The target is a BlaI/MecI/CopY family transcriptional regulator from Eubacteriales. The site is a largely helical surface where hydrophobic side chains lie among charged and polar ones, and the starting design was a 65-residue minibinder.

Target sequence: MKRFKLSNSEEILMDTLWRENRPLTTLQLAEKITEASWNTNYIDKLLGQLVKKGMVQVSGLLQNGRYQSRQFVPCYTKDEFLANMLEEQGVNQALFARIAVALFKKPAKSNESEQEEKLIAELEKMVDQYEAALQNKEDK

Starting binder: QPEYTPEELERAAARLEAEIKKYPDLSDAKRGRILLLFEEFLKSNPSDPDEDVDEFMRRVREIIR

The two are predicted to dock like this:
């Protein structure tokens, strides 16, 4: 699933929204983002992209005297976003790793390099993490 | 936009793993081609999952030959 592919800047913006845990305007986001010095026009562009991706929605208007500014909230909690992302990546990533191990793992006494051993070990770790996650899900 | 279920993907992976095991003398080039083909399969969307897995396996066996 690729519906939630975020750029690095989009991730910073989403993390800010999740951290603050309240509706925010563009100006408030500019004030709360410390990782970069972004102007409000750039933040508006990112918000528009995130709305199109279904990650952010307008939740209301903040009145400041006669002026109104759109307030934005995430469509999903951070936990919901991460769970969906890990489930999709875990299935495909673990199966890819399993087949890569099956294709390239050599007998323990073969002439494989230290680099090949480290790669295989990392792939096996990914398979183990996926299988552990499946067990936690099934304990319900 | 249909996707393979996790169960369908697991079955396809198990079939591929069993097939690879039959041919321990495959060259590294053929092994790489099979891995790339499996990556494409994982990214694809099925029309008919059982038939599409069978076609994937046929393409794997063509590489092995």
């Amino acid at each position: 699933m690729k519906r939630f592919k975020l750029s690095n800047s989009e991730e910073i913006l989403m993390d800010t929204l999740w951290r603050e845990n309240r509706p925010l305007t563009t100006l408030q986001l500019a004030e709360k983002i410390t990782e970069a010095s972004w102007n409000t026009n750039y933040i508006d562009k990112l918000l528009g992209q995130l709305v199109k991706k279904g990650m952010v929605q307008v939740s209301g208007l903040l009145q400041n005297g006669r002026y109104q500014s759109r307030q934005f909230v995430p469509c999903y909690t951070k936990d919901e976003f991460l769970a969906n992302m890990l489930e999709e990546q875990g299935v495909n990533q673990a199966l890819f790793a399993r087949i890569a191990v099956a294709l390239f793992k050599k007998p323990a006494k073969s002439n494989e390099s230290e680099q090949e051993e480290k790669l295989i070990a990392e792939l096996e770790k990914m398979v183990d993490q996926y299988e552990a996650a499946l067990q936690n899900k099934e304990d319900k | 936009q249909p996707e393979y279920t996790p169960e369908e993907l697991e079955r396809a992976a198990a079939r591929l793993e069993a097939e690879i095991k039959k041919y321990p003398d495959l060259s590294d080039a053929k092994r790489g081609r099979i891995l790339l083909l499996f990556e494409e399969f994982l990214k694809s969307n099925p029309s008919d999952p059982d038939e599409d897995v069978d076609e994937f396996m046929r393409r794997v066996r063509e590489i092995i030959r």

Every structure and binding change here was computed, with nothing measured at the bench. Initially, the binder's first two helices covered target residues Leu95, Phe96, Ile99 and Leu103, and binder Glu17 formed a salt bridge with target Arg98. Each binder mutant was compared with its parent sequence, the best design up to that point.

In silico, aspartate in place of Glu8 left affinity for the target about the same. Neither side chain kept up a contact with the target from this spot in helix 1, so shortening the acid probably had little to disturb. The parent sequence stayed.

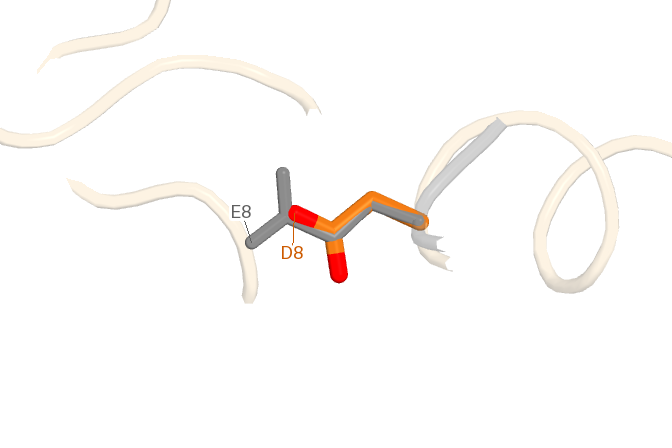
Aspartate in place of Glu8, with the old side chain gray and the new one orange; target residues, otherwise blue, are too distant to appear. Here and below, any dashes link polar atoms that lie close in one sampled model; the discussion ignores those that don't recur across predictions.

Arginine in place of Ala29, in helix 2, was predicted to be about level with the parent sequence. Neither residue engaged the target consistently, though binder Asp28 came near the like charge of target Glu116. The mutation was not kept.

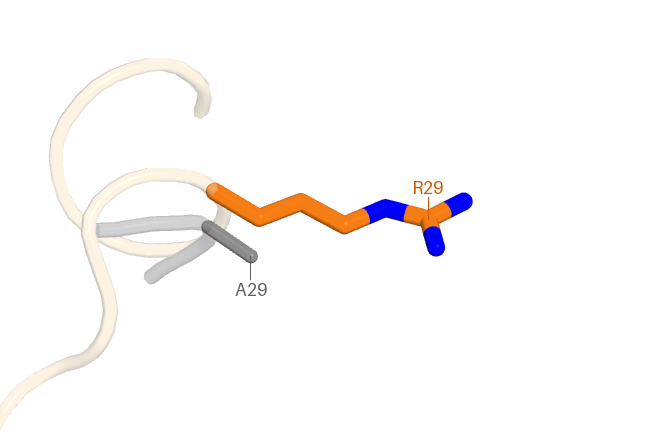
Arginine in place of Ala29, with no target residue near enough to draw.

For alanine in place of Leu35, the computed verdict was neutral. The helix 2 leucine had rested against target Phe96, Ile99, Ala100 and Leu103, while alanine touched Phe96 and Phe104. The contacts do not explain why losing so much side chain cost so little. Leucine remained.

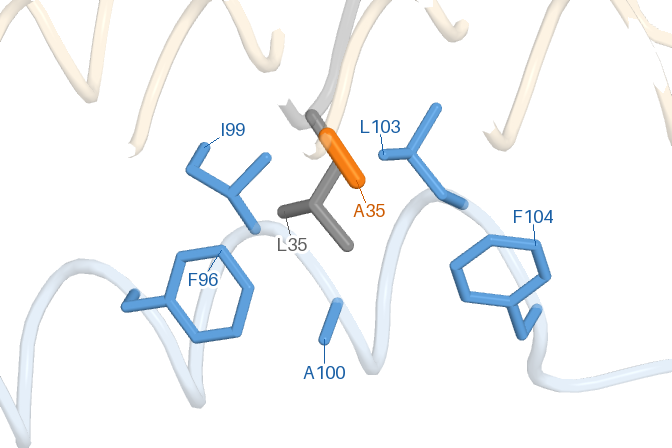
Alanine in place of Leu35, beside target Phe96, Ile99, Ala100, Leu103 and Phe104.

With lysine in place of Leu9, the predicted binding outlook was positive. From helix 1, leucine had only grazed target Val91, Asn92 and Leu95. Lysine lay against Asn92 and Leu95 and hydrogen-bonded to Asn92, suggesting that a long carbon chain with a polar tip suits this mixed patch. This mutant became the parent sequence.

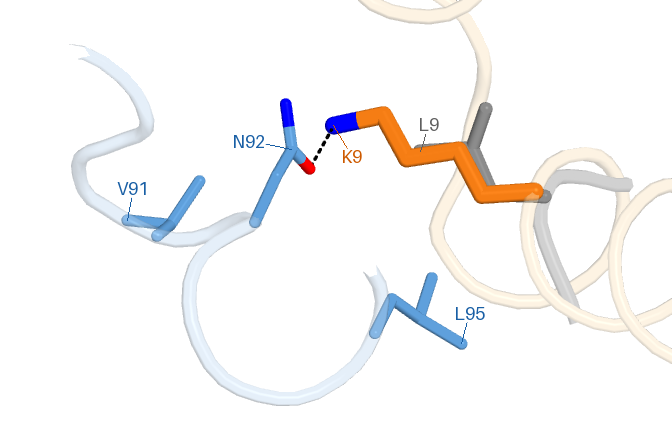
Lysine in place of Leu9, beside target Val91, Asn92 and Leu95.

After glutamate in place of Phe38 and glutamine in place of Glu39, both in helix 2, modelled binding deteriorated sharply. Phe38 had leaned on target Phe96 and Ile99, while Glu39 had a salt bridge to target Arg3 and a hydrogen bond to target Gln89. The mutant could not be placed reliably and was dropped. Charge on a hydrophobic patch was a plausible cause, but this pair alone could not assign blame.

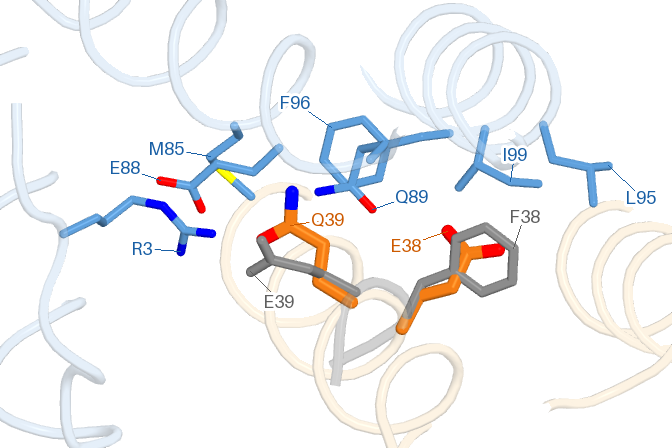
Glutamate in place of Phe38 and glutamine in place of Glu39, near target Arg3, Gln89, Phe96 and Ile99.

In silico, lysine in place of Glu17 with isoleucine in place of Glu39 lowered affinity greatly. One mutation reversed the helix 1 charge facing target Arg98, and the other removed the polar partner of target Arg3 and Gln89. Either could have mattered, and no trustworthy complex emerged to inspect. Neither was kept.

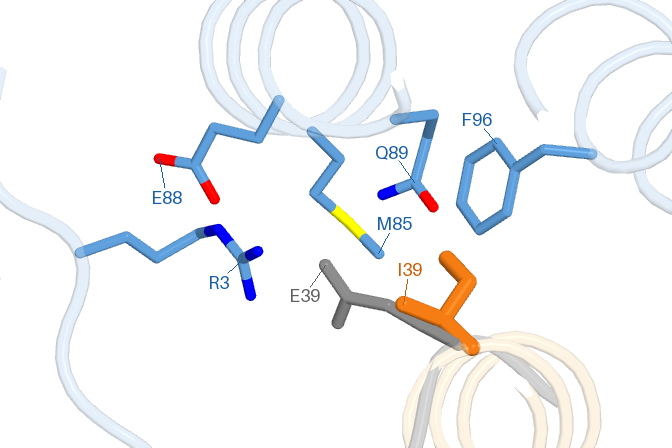
Isoleucine in place of Glu39, near target Arg3, Met85, Glu88, Gln89 and Phe96.

Glutamate in place of Phe38, on its own, was predicted to bind far more loosely than the parent sequence. With no dependable bound arrangement, it too was discarded. This mutation was thus enough to do the damage without a change at position 39, probably because target Phe96 and Ile99 offer a carboxylate nothing to replace the water it must shed.

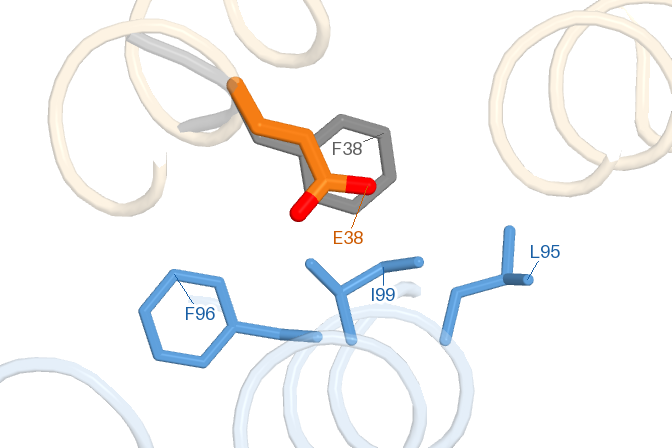
Glutamate in place of Phe38, near target Leu95, Phe96 and Ile99.

For arginine in place of Glu17, the computed verdict was a large loss. Glutamate had touched target Arg98 and Ile99 and paired with the charge of Arg98. The mutant's position on the target was uncertain, but turning that attraction into repulsion would explain the result, and would fit the earlier lysine mutant too. Glu17 stayed.

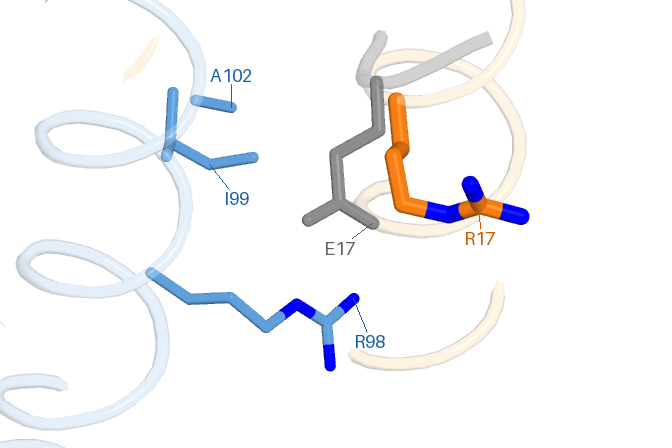
Arginine in place of Glu17, near target Arg98, Ile99 and Ala102.

With phenylalanine in place of Gly32 and glutamine in place of Glu39, the predicted outlook was strongly positive. Glycine, in helix 2, had merely brushed target Glu11 and Phe104. The new ring settled among target Trp18, Lys78, Phe81, Leu82, Met85 and Phe104, and nearby binder Ser27 and Asp28 gained hydrogen bonds to target Asp15. Gln39 kept the hydrogen bond to target Gln89, giving up both the salt bridge to target Arg3 and the like-charge encounter with target Glu88.

Filling a hydrophobic pocket seems the likelier source of the gain, though neither mutation was tested alone. Both entered the parent sequence.

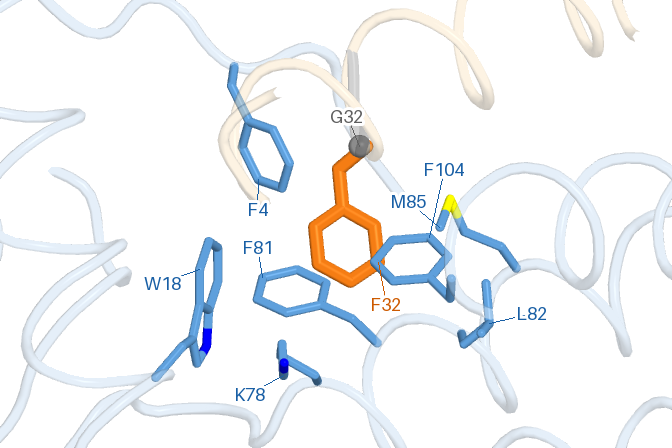
Phenylalanine in place of Gly32, among target Phe4, Trp18, Lys78, Phe81, Leu82, Met85 and Phe104.

Modelled binding with asparagine in place of Arg33 remained comparable. This helix 2 position traded a salt bridge with target Glu11 for hydrogen bonds to Glu11 and the backbone of target Leu6. Binder Lys30 picked up a salt bridge to Glu11, which may have balanced the exchange. Arginine was retained.

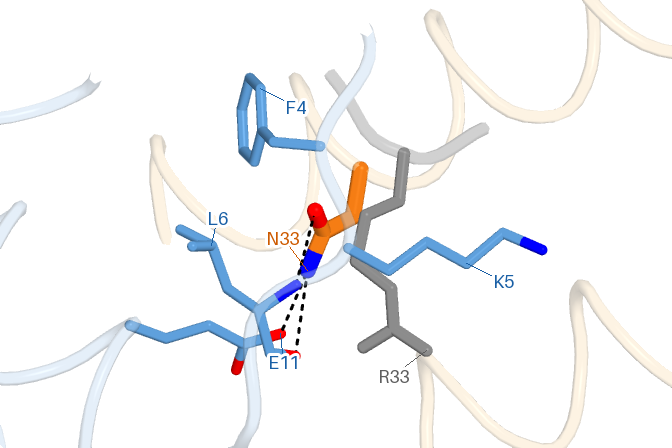
Asparagine in place of Arg33, beside target Phe4, Lys5, Leu6 and Glu11.

In silico, valine in place of Phe38 lowered affinity. The ring had lain against target Leu95 and Ile99, whereas valine met Phe96 and Ile99. Being hydrophobic was apparently not enough: valine is smaller and less comfortable in a helix, and either trait could have counted. Phe38 stayed.

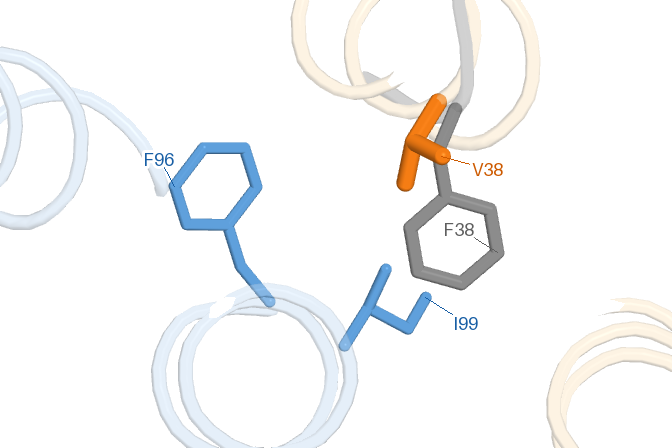
Valine in place of Phe38, beside target Phe96 and Ile99.

Serine in place of Leu36, in helix 2, was predicted to bind more tightly than the parent sequence. Leucine's contacts with target Phe4 and Met85 gave way to a hydrogen bond with the backbone of target Met1. Binder Lys30 also gained a salt bridge to target Glu11, and binder Arg33 a hydrogen bond to the backbone of target Leu6. A small polar residue may fit better against the target's N-terminal segment. Serine was carried forward.

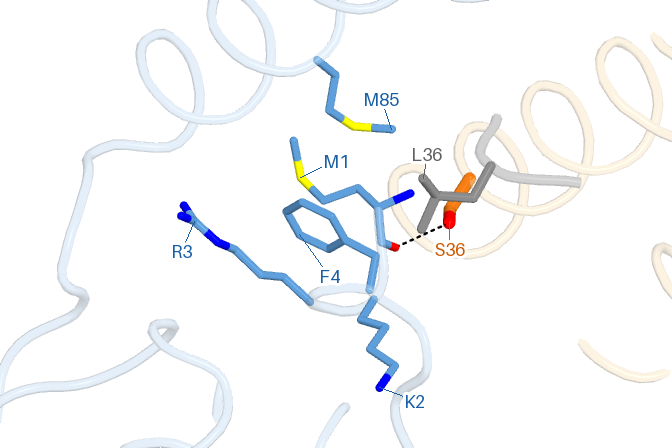
Serine in place of Leu36, beside target Met1, Lys2, Arg3, Phe4 and Met85.

For tyrosine in place of Leu35 with tryptophan in place of Glu40, the computed verdict was a heavy loss. Leucine had nestled against target Met85, Phe96, Ile99, Ala100 and Leu103, but tyrosine found no lasting contact. Further along helix 2, Glu40's salt bridge to target Lys5 vanished, and tryptophan met a different patch at target Asn21, Arg22, Val73 and Pro74. The added bulk of either may have unseated the helix, and both were dropped.

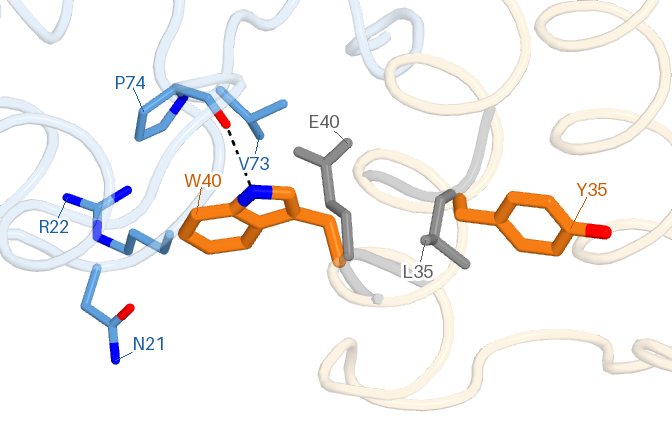
Tyrosine in place of Leu35 and tryptophan in place of Glu40, with target Asn21, Arg22, Val73 and Pro74.

With lysine in place of Ala29 and isoleucine in place of Phe32, the predicted outlook was strongly negative. Ala29 had touched target Glu11 and made a backbone hydrogen bond to target Asp15, and lysine held neither. Isoleucine reached only Phe104 in the target's pocket, and the binder shifted. Poor pocket filling is a reasonable guess, but lysine may have contributed. The parent sequence stood.

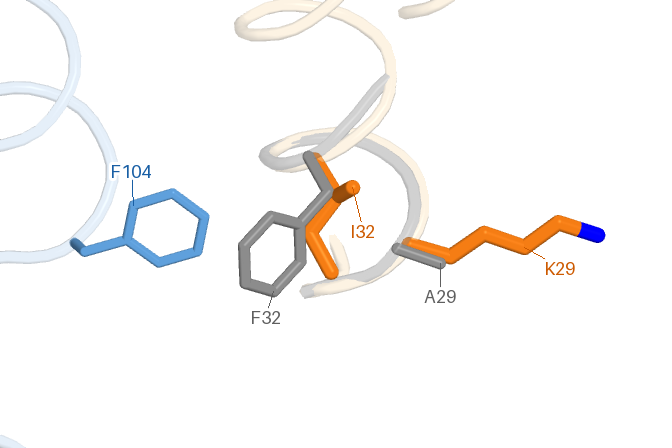
Lysine in place of Ala29 and isoleucine in place of Phe32, with target Phe104.

After glycine in place of Ser36 and asparagine in place of Asp48, modelled binding deteriorated. Glycine lost the hydrogen bond to target Met1 and scarcely reached target Met85, while binder Lys30 and Arg33 lost polar links to target Glu11, Leu6 and Asn8. Position 48, in a binder loop, had no persistent target contact either way, making the missing serine the likelier cause. Neither mutation was kept.

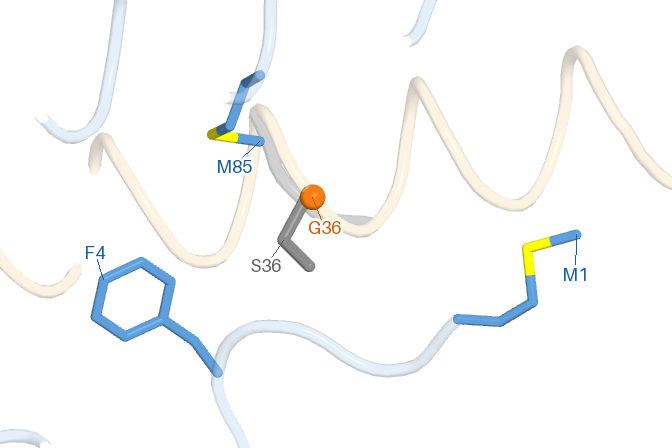
Glycine in place of Ser36, near target Met1, Phe4 and Met85.

In silico, serine in place of Ala14 with tryptophan in place of Phe32 reduced affinity steeply. In helix 1, serine turned a faint contact with target Arg98 into a hydrogen bond. Tryptophan still occupied the pocket but lost target Phe4 and Met85, and binder Ser27 and Asp28 lost their hydrogen bonds to target Asp15. The larger ring may have disturbed the pocket's rim, though its effect was not isolated. The pair was set aside.

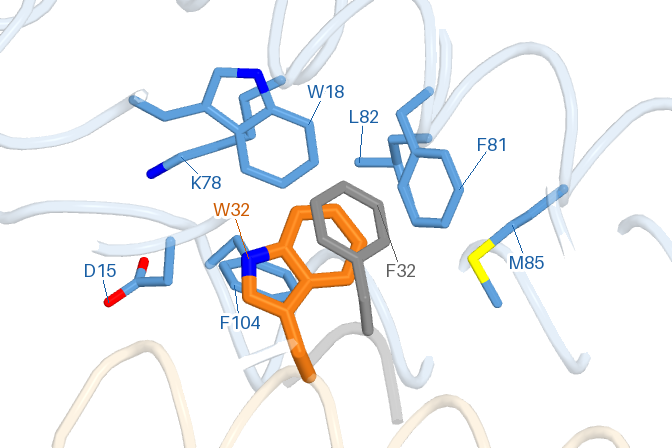
Tryptophan in place of Phe32, among target Asp15, Trp18, Lys78, Phe81, Leu82, Met85 and Phe104.

The best design overall carried lysine in place of Leu9, phenylalanine in place of Gly32, serine in place of Leu36 and glutamine in place of Glu39. It was predicted to bind far better than the start, with a confidently modelled interface.

Final binder: QPEYTPEEKERAAARLEAEIKKYPDLSDAKRFRILSLFQEFLKSNPSDPDEDVDEFMRRVREIIR

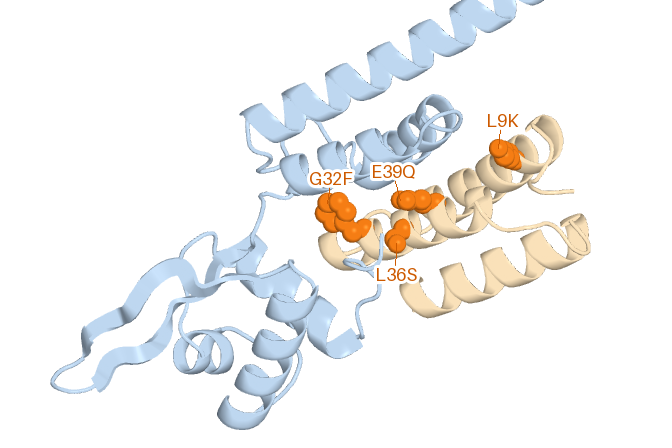
The final complex, with the target pale blue, the binder pale orange and the side chains that differ from the start as orange spheres.

Against this target, the predictions favor a hydrophobic face on binder helix 2, with phenylalanine at 32 in the pocket around target Trp18, Phe81 and Phe104, and phenylalanine at 38 against target Leu95 and Ile99. Binder Leu35 lies between them, although alanine was tolerated there in the starting design. Around that face they favor matched polar partners: binder Glu17 with target Arg98, binder Lys9 with target Asn92, binder Ser36 with the target's N-terminal backbone, and binder Gln39 with target Gln89.

They argue most directly against a positive charge at binder position 17 and against an acid or a small branched residue at 38. Isoleucine or tryptophan at 32, glycine at 36, and large aromatics at 35 and 40 also look unfavorable, though that evidence came only from paired mutations.